# Replacements in a minibinder against a HigA family antidote protein

The target was an addiction module antidote protein of the HigA family, from Pseudomonadota.

Target sequence: MRKTSRSRTTTKSAGVRTPTHRISTHPGEILKEEFLDPHGLSINRAASLMRVTADRVSKITRRERSITADTAMRLSRLLGTTAEFWLNLQMAYDLSKARQEIYKKVEREVIPLAEDVA

Starting binder sequence: MSKKESKREVIELFKAVTFGMAKIAEEDLSEEEIAEIKEKLLDAIAKVEELLSGRLPRLLDIQKAEVEGGMEIPVAEGIIKRAEEELAKMQ

Predicted complex (target, then binder):
């Protein structure tokens, strides 16, 4: 029952939880399927209400454009979410995609600073 | 275990996430209490994702984002109904 003492190191927190066997859903798909369509909002109408171009909203729903902080804030006000909801979805998509596609290359090419000693 | 029992467990999870996030938003909880609730909800979501074998990824990803981001839930009622509809198709 007694625990051994540990050195004083930075406590590691859990990162964003992403699936290991798939890419997380793109936030644009969630925007279209779970918000726009159920509210009866066309892409043009949503863009008008957000004061952005229809092209921006269209590309997001087609997974051709990421949700930025500016877009997330506009979506949060329009749809009654937090901006963090959209940004966390975007982060989960980006990280799960990168894990599948580029992480091994990064691991080989970039040496952690703690391991790069002279 | 029957498919109806598994579907009930999934729906109860989605309800538990909704209730847990409402509790965080409405009650005066400490940061430690909030972190414990979020961790339990994320663990429960992971178990349901395993049970569903990759089905309903959109709804699970929404719930993860809600828990992590502290979303107010005007769409939570829709998500439970959507989950019920999708599970009904899984005969």
């Amino acid at each position: 029952m007694r625990k051994t003492s540990r050195s004083r190191t930075t406590t590691k927190s859990a990162g964003v939880r992403t699936p290991t066997h798939r890419i997380s859903t793109h936030p644009g798909e969630i925007l279209k399927e779970e918000f726009l369509d159920p509210h009866g909002l066309s892409i043009n109408r949503a863009a008008s209400l957000m004061r952005v171009t229809a092209d921006r909203v269209s590309k997001i729903t087609r997974r051709e454009r990421s949700i930025t902080a500016d877009t997330a804030m506009r979506l949060s006000r329009l749809l009654g979410t937090t901006a963090e909801f959209w940004l966390n979805l975007q982060m989960a998509y980006d990280l799960s995609k990168a894990r599948q596609e580029i992480y091994k290359k990064v691991e080989r090419e970039v040496i952690p600073l703690a391991e790069d000693v002279a | 275990m029957s498919k109806k029992e598994s579907k009930r467990e999934v729906i109860e999870l989605f309800k538990a996430v909704t209730f847990g996030m409402a509790k965080i938003a409405e009650e005066d909880l400490s940061e430690e209490e909030i972190a414990e609730i979020k961790e339990k909800l994320l663990d429960a979501i992971a178990k349901v994702e395993e049970l569903l074998s990759g089905r309903l990824p959109r709804l699970l990803d929404i719930q993860k984002a809600e828990v992590e981001g502290g979303m107010e839930i005007p769409v939570a009622e829709g998500i439970i109904k959507r989950a019920e509809e999708e599970l009904a198709k899984m005969q």

All structures and outcomes described here were computed predictions, not measurements.

## Round 1: P57E

Pro57, in helix 3 of the binder, rested against target Arg22 and was replaced with glutamate. The P57E variant was predicted to bind the target worse than the starting design, which remained the current lead.

Glu57 kept the contact with Arg22 and added a salt bridge to it, while binder Arg58 lost contact with target Ile30. Proline's rigid ring may have helped shape this part of the helix, a contribution the new charge pair did not replace.

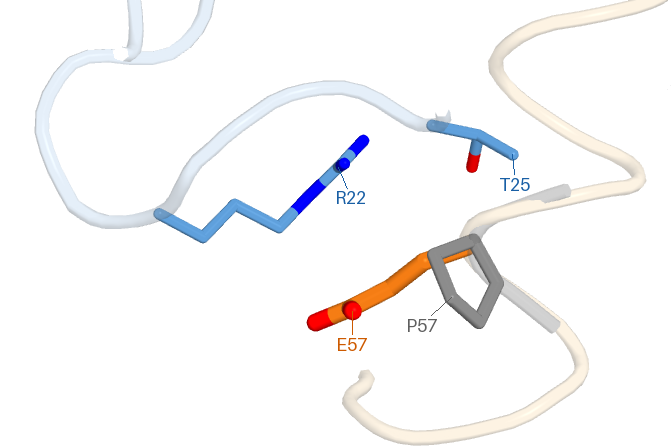
P57E beside target Arg22 and Thr25, with the old side chain in gray, the new one in orange and target residues in blue. In every panel, a dashed line is a polar contact in that particular model; the discussion ignores those that don't recur across predictions.

## Round 2: R82W

Tryptophan replaced binder Arg82, a helix 4 residue that formed a salt bridge with target Glu34. Against the target, the R82W form was predicted to perform worse than the current lead, and it was dropped.

Trp82 found no lasting contact, and binder Arg58 stopped packing against Glu34. A bulky, neutral ring was probably a poor substitute for a positive side chain beside this acidic residue.

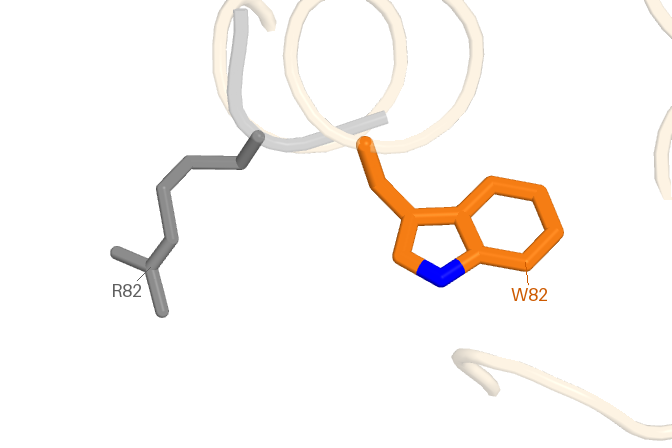
R82W, with the previous binder overlaid on the new pose and no target residue near enough to draw.

## Round 3: K64E

Binder Lys64, in helix 3, held its positive charge near that of target Arg22 and was changed to glutamate. The K64E variant, set against the current lead, was a far weaker predicted binder and was discarded.

It could not be placed reliably on the target, although reversing the charge might have been expected to attract Arg22. The contacts did not explain this. One possibility is that another acid between binder Asp61 and Glu68 destabilized the helix.

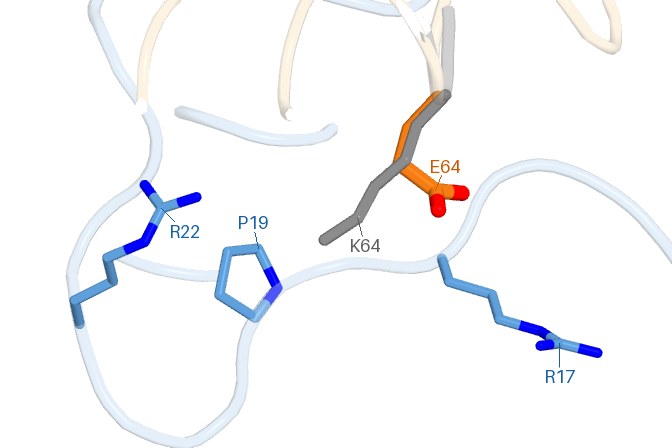
K64E with target Arg17, Pro19 and Arg22.

## Round 4: E66Y

Binder Glu66, in helix 3, only grazed target Phe85 and was replaced with tyrosine. The E66Y variant was predicted to bind the target better, and it became the current lead.

Tyr66 also made only marginal contact with Phe85, and binder Arg58 lost its packing against target Ile30, so no new contact accounted for the gain. An aromatic ring may simply have suited the edge of this hydrophobic surface better than a carboxylate.

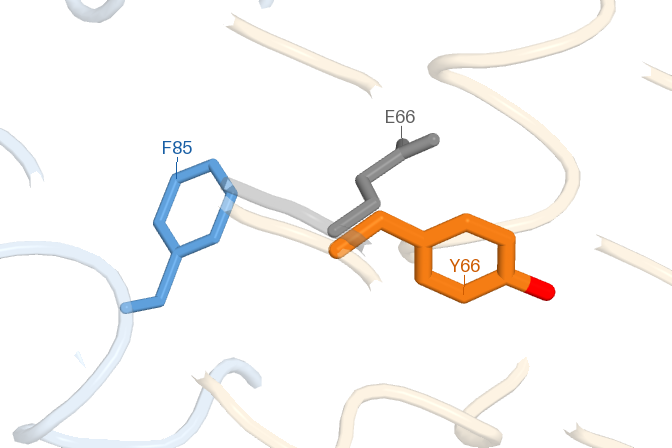
E66Y with target Phe85.

## Round 5: Y66L

The binder's new Tyr66, at the fringe of target Phe85, was changed to leucine. Against the target, the Y66L form performed far worse in the predictions than the current lead, so tyrosine was retained.

No dependable binding arrangement emerged. Removing the original negative charge therefore seemed insufficient to explain the benefit of tyrosine. Its ring or hydroxyl may have mattered, although the contacts did not show how.

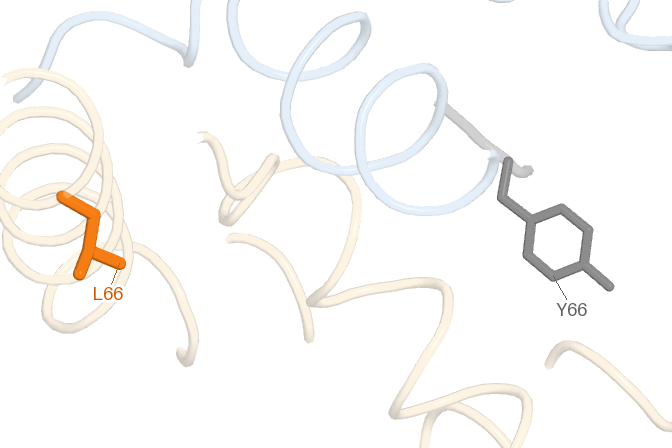
Y66L overlaid on the earlier design's pose, with no target residue within drawing range.

## Round 6: D61P

Binder Asp61, in helix 3, formed a salt bridge with target Arg22, lay against target Ser24 and Thr25, and hydrogen-bonded to the backbone and side chain of Thr25. Proline took its place. The D61P variant, compared with the current lead, was expected to be a far weaker binder and was not kept.

Its position on the target was uncertain. Proline cannot reproduce the carboxylate's polar interactions, and it may also have distorted the helix.

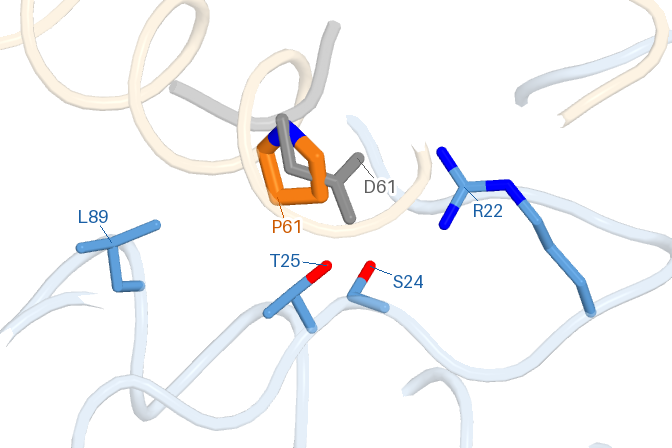
D61P overlaid on the earlier design's pose, with target Arg22, Ser24, Thr25 and Leu89.

## Round 7: A65K

Lysine replaced binder Ala65, which sat in helix 3 against target Phe85 and Leu89. The A65K variant was predicted to bind the target far worse, leaving the current lead unchanged.

The binder adopted a different pose, in which Lys65 had no consistent partner. A long, charged side chain probably could not be accommodated where a methyl group had met a hydrophobic surface.

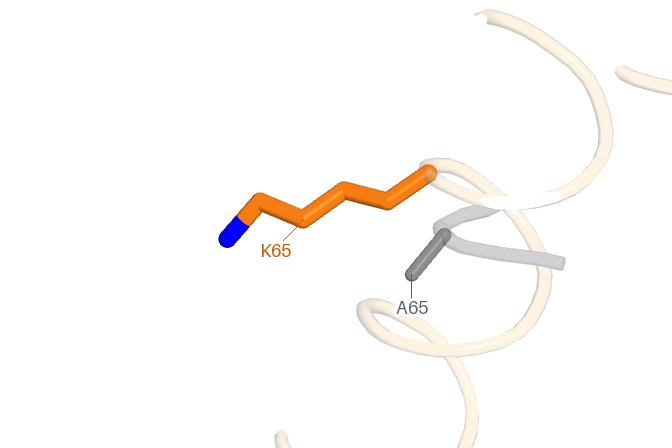
A65K, with the previous binder overlaid on the new pose and no target residue close enough to show.

## Round 8: R82I

In the current lead, binder Arg82 in helix 4 only brushed target Glu34. It was replaced with isoleucine. Against the target, the R82I form was computed to perform far worse than the current lead and was set aside.

The complex had no well-defined arrangement, a larger effect than such a light contact would explain. Together with R82W, this suggested that a flexible, positive side chain was useful near Glu34 even without a persistent salt bridge.

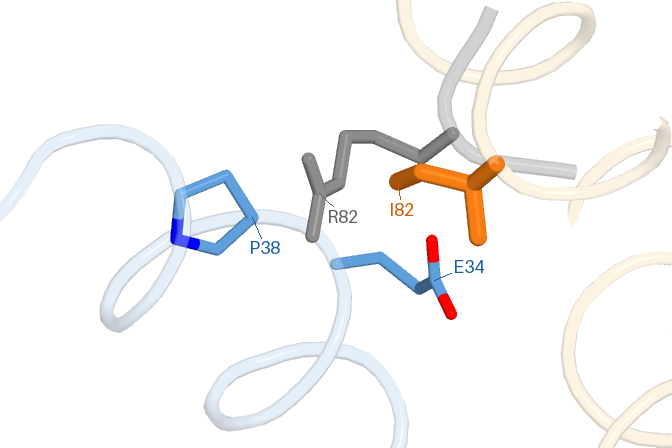
R82I overlaid on the earlier design's pose, with target Glu34 and Pro38.

## Round 9: D61T

Threonine replaced binder Asp61, the helix 3 partner of target Arg22, Ser24 and Thr25. The D61T variant, set against the current lead, was a far weaker binder as modelled, and aspartate stayed.

Thr61 made only a glancing contact with target Leu89. Binder Arg58 gained a salt bridge with target Glu33, but binder Leu42 lost a backbone hydrogen bond to target Arg17, and binder Pro57 and Lys64 parted from Arg22. A small polar group was apparently not enough without aspartate's charge and geometry.

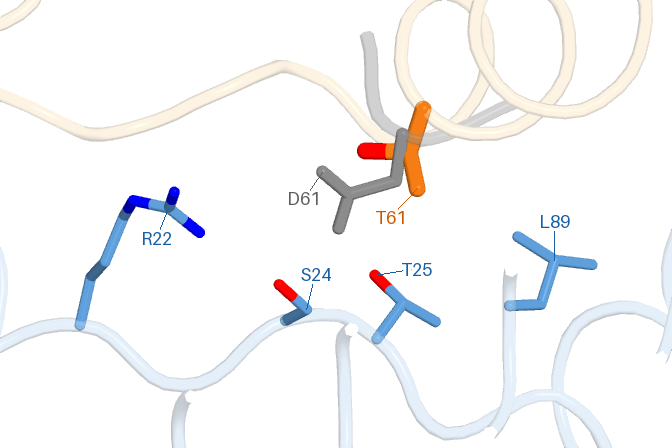
D61T with target Arg22, Ser24, Thr25 and Leu89.

## Round 10: M71P

Binder Met71, in the loop between helices 3 and 4, lay against target Thr81 and Phe85 and was changed to proline. The M71P variant was predicted to bind the target worse than the current lead and was not carried forward.

Pro71 made no sustained contact, and the backbone hydrogen bond from binder Leu42 to target Arg17 disappeared. Binder Ile73 now met Phe85, and binder Arg58 regained target Ile30. These contacts apparently did not compensate for losing methionine's reach and flexibility.

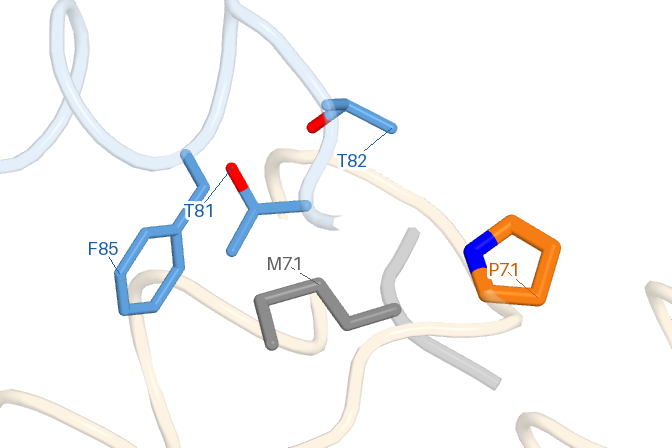
M71P with target Thr81, Thr82 and Phe85.

## Round 11: A65I

Binder Ala65, facing target Phe85 and Leu89 from helix 3, was replaced with isoleucine. Against the target, the A65I form was expected to perform worse than the current lead, so alanine was kept.

Ile65 preserved those contacts and reached target Asn88, but the pose shifted and binder Leu42 lost its backbone hydrogen bond to target Arg17. Hydrophobic bulk was less damaging than lysine, yet both results suggested that the helix needed a small residue here to sit close to the target.

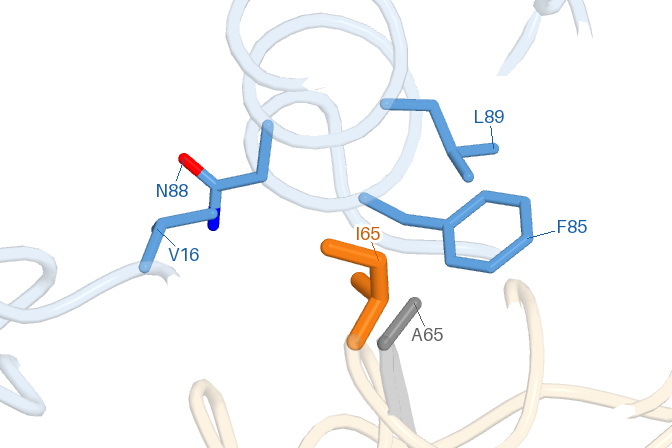
A65I with target Val16, Phe85, Asn88 and Leu89, showing the previous binder overlaid on the new pose.

## Round 12: P57S

Serine replaced binder Pro57, which touched target Arg22 from helix 3. The P57S variant, relative to the current lead, was a weaker predicted binder and was dropped.

Ser57 still touched Arg22, but the binder moved. Its Arg58 exchanged a salt bridge with target Glu34 for one with target Glu33 and stopped packing against target Glu29. As with P57E, keeping the Arg22 contact was insufficient, consistent with proline helping to position the adjacent Arg58.

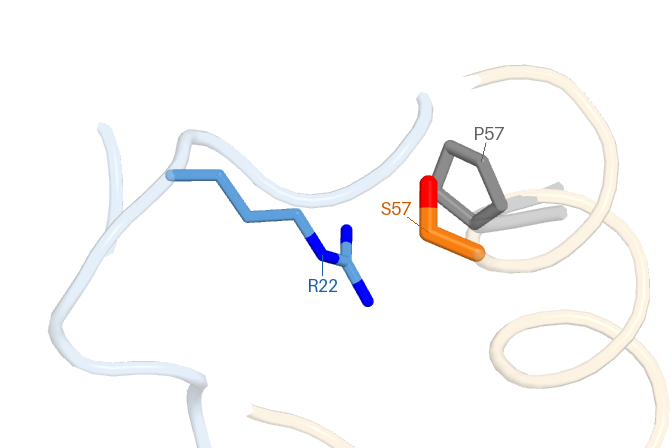
P57S with target Arg22.

## Round 13: L42G

Binder Leu42, in helix 2, packed against target Arg17 and hydrogen-bonded to it through the backbone. It was changed to glycine. The L42G variant was predicted to bind the target far worse, and the current lead stood.

Gly42 had no stable contact, and the pose shifted. Binder Glu39 and Asp43 lost their salt bridges to Arg17, as did binder Glu49 to target Arg22. New contacts linked binder Arg58 to target Ile30 and Glu33, and binder Glu72 to target Gly80. Leucine probably held Arg17 near its acidic partners, and glycine may also have loosened helix 2.

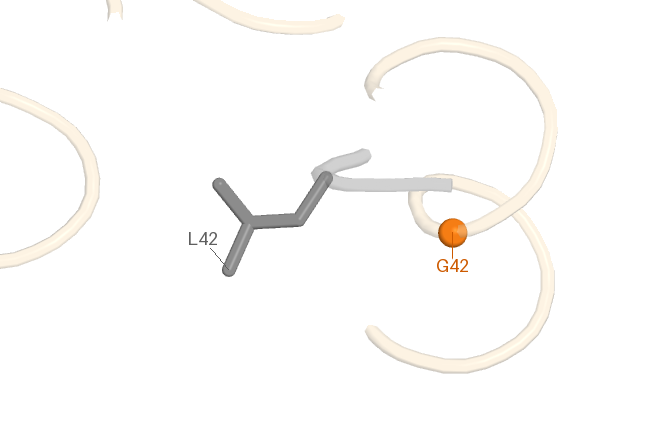
L42G, with the previous binder overlaid on the new pose and no target residue near enough to include.

## Round 14: D61I

Isoleucine replaced binder Asp61, where helix 3 met target Arg22, Ser24 and Thr25. Against the target, the D61I form was predicted to perform far worse than the current lead and was discarded.

No reliable pose was obtained. An isoleucine side chain offers neither charge nor hydrogen bonds, and the proline, threonine and isoleucine results all suggested that this target loop favored a carboxylate.

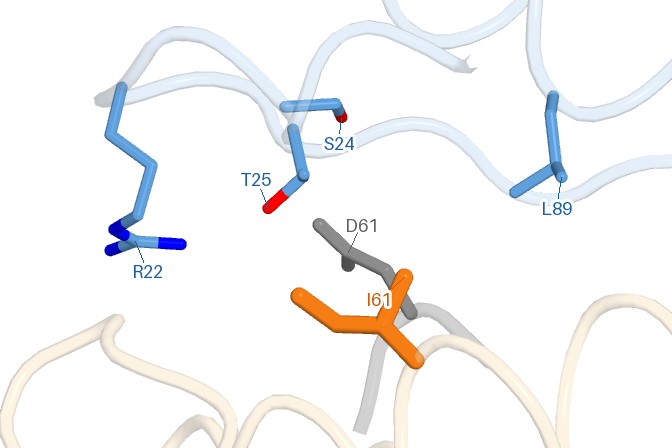
D61I with target Arg22, Ser24, Thr25 and Leu89.

## Round 15: I79M

Binder Ile79, in helix 4, had no persistent contact with the target and was changed to methionine. The I79M variant, set against the current lead, was a far stronger predicted binder. It became the current lead, retaining E66Y.

Met79 packed against target Phe35. Binder Arg58 recovered its contact with target Ile30, and the backbone of binder Gly70 formed hydrogen bonds with target Thr82. The longer, unbranched side chain probably reached an aromatic surface that isoleucine could not, which may also have helped seat the loop.

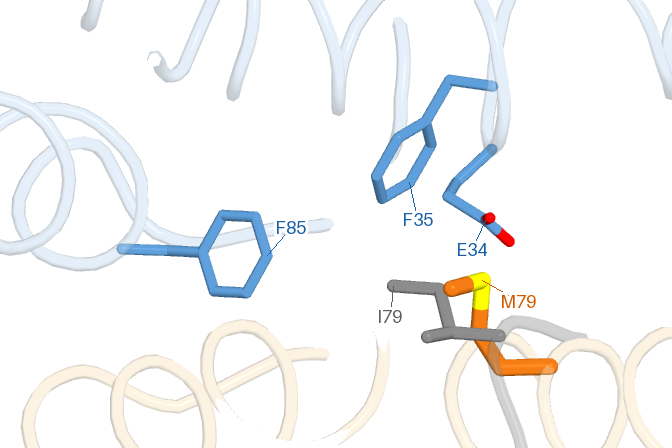
I79M with target Glu34, Phe35 and Phe85.

## Round 16: K64F

Phenylalanine replaced binder Lys64, the helix 3 residue near the similarly charged target Arg22. The K64F variant was predicted to bind the target about as well as the current lead, and it was not adopted.

Phe64 lay against target Arg17, binder Asp61 gained packing against target Ser24, and binder Glu86 was no longer close to the like charge of target Glu34. Position 64 thus appeared not to require a positive charge, suggesting that the effect of K64E came from adding an acid.

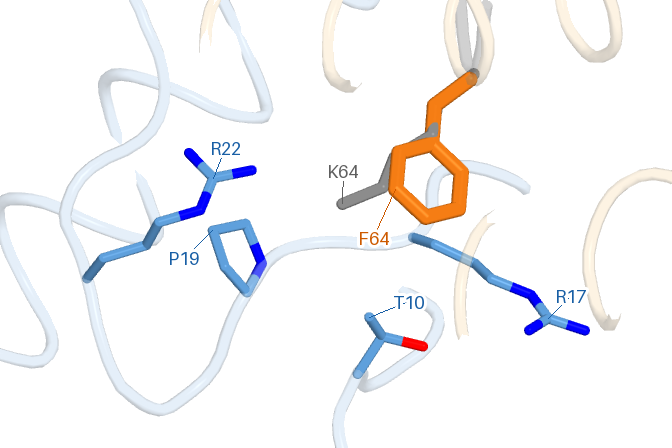
K64F with target Thr10, Arg17, Pro19 and Arg22.

## Round 17: E68P

Binder Glu68, in helix 3, rested on target Val16 and hydrogen-bonded to the backbone of target Arg17. It was replaced with proline. Against the target, the E68P form was computed to perform far worse than the current lead and was not kept.

Pro68 only skimmed target Asn88 in a shifted pose. Binder Arg58 lost packing against target Thr25 and Glu29, and binder Gly69 lost a backbone hydrogen bond to target Thr82. Binder Arg58, Asp61 and Tyr66 gained interactions with target Glu33, Ser24 and Phe85, respectively. These were probably outweighed by the lost attachment to the target strand and possible distortion of helix 3.

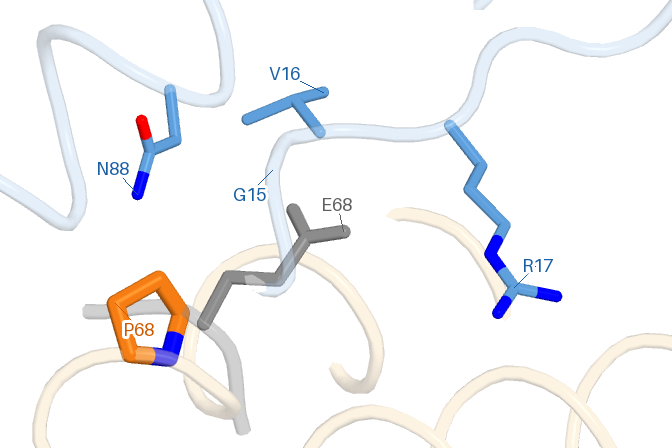
E68P with target Gly15, Val16, Arg17 and Asn88.

## Final design: E66Y/I79M

The best design overall carried E66Y/I79M. It was predicted to bind far better than the starting design, with a confidently modelled interface.

Final binder sequence: MSKKESKREVIELFKAVTFGMAKIAEEDLSEEEIAEIKEKLLDAIAKVEELLSGRLPRLLDIQKAYVEGGMEIPVAEGMIKRAEEELAKMQ

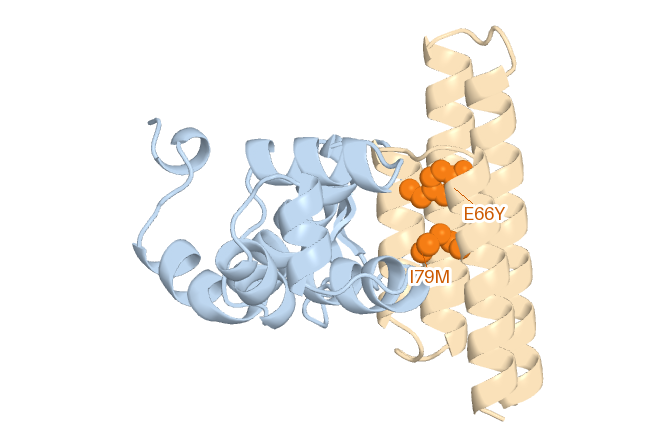
The whole final complex, with the target in pale blue, the binder in pale orange and the E66Y/I79M side chains as orange spheres.

## What the predictions favored

At the target's hydrophobic surface, the predictions favored side chains matched to the available space: a small Ala65 against target Phe85 and Leu89, a flexible Met71 against target Thr81 and Phe85, and Met79 reaching target Phe35. Tyrosine was preferred to glutamate or leucine at binder position 66, for reasons the contacts left unclear.

The polar surfaces favored complementary partners. Binder Asp61 engaged target Arg22 and Thr25, binder Glu68 held the backbone of target Arg17, and binder Leu42 packed against that same arginine. Binder Glu39, Asp43 and Glu49 paired with these target arginines, while binder Arg58 and Ile62 met the target helix bearing Ile30 and Glu34, although none of those five positions was varied. Proline remained preferred at binder position 57 and arginine at 82, where it finally rested against target Pro38.

Binder position 64 tolerated lysine or phenylalanine, but not glutamate. The predictions also argued against larger side chains at 65, glycine at 42, loss of the carboxylate at 61, and proline at 61, 68 or 71.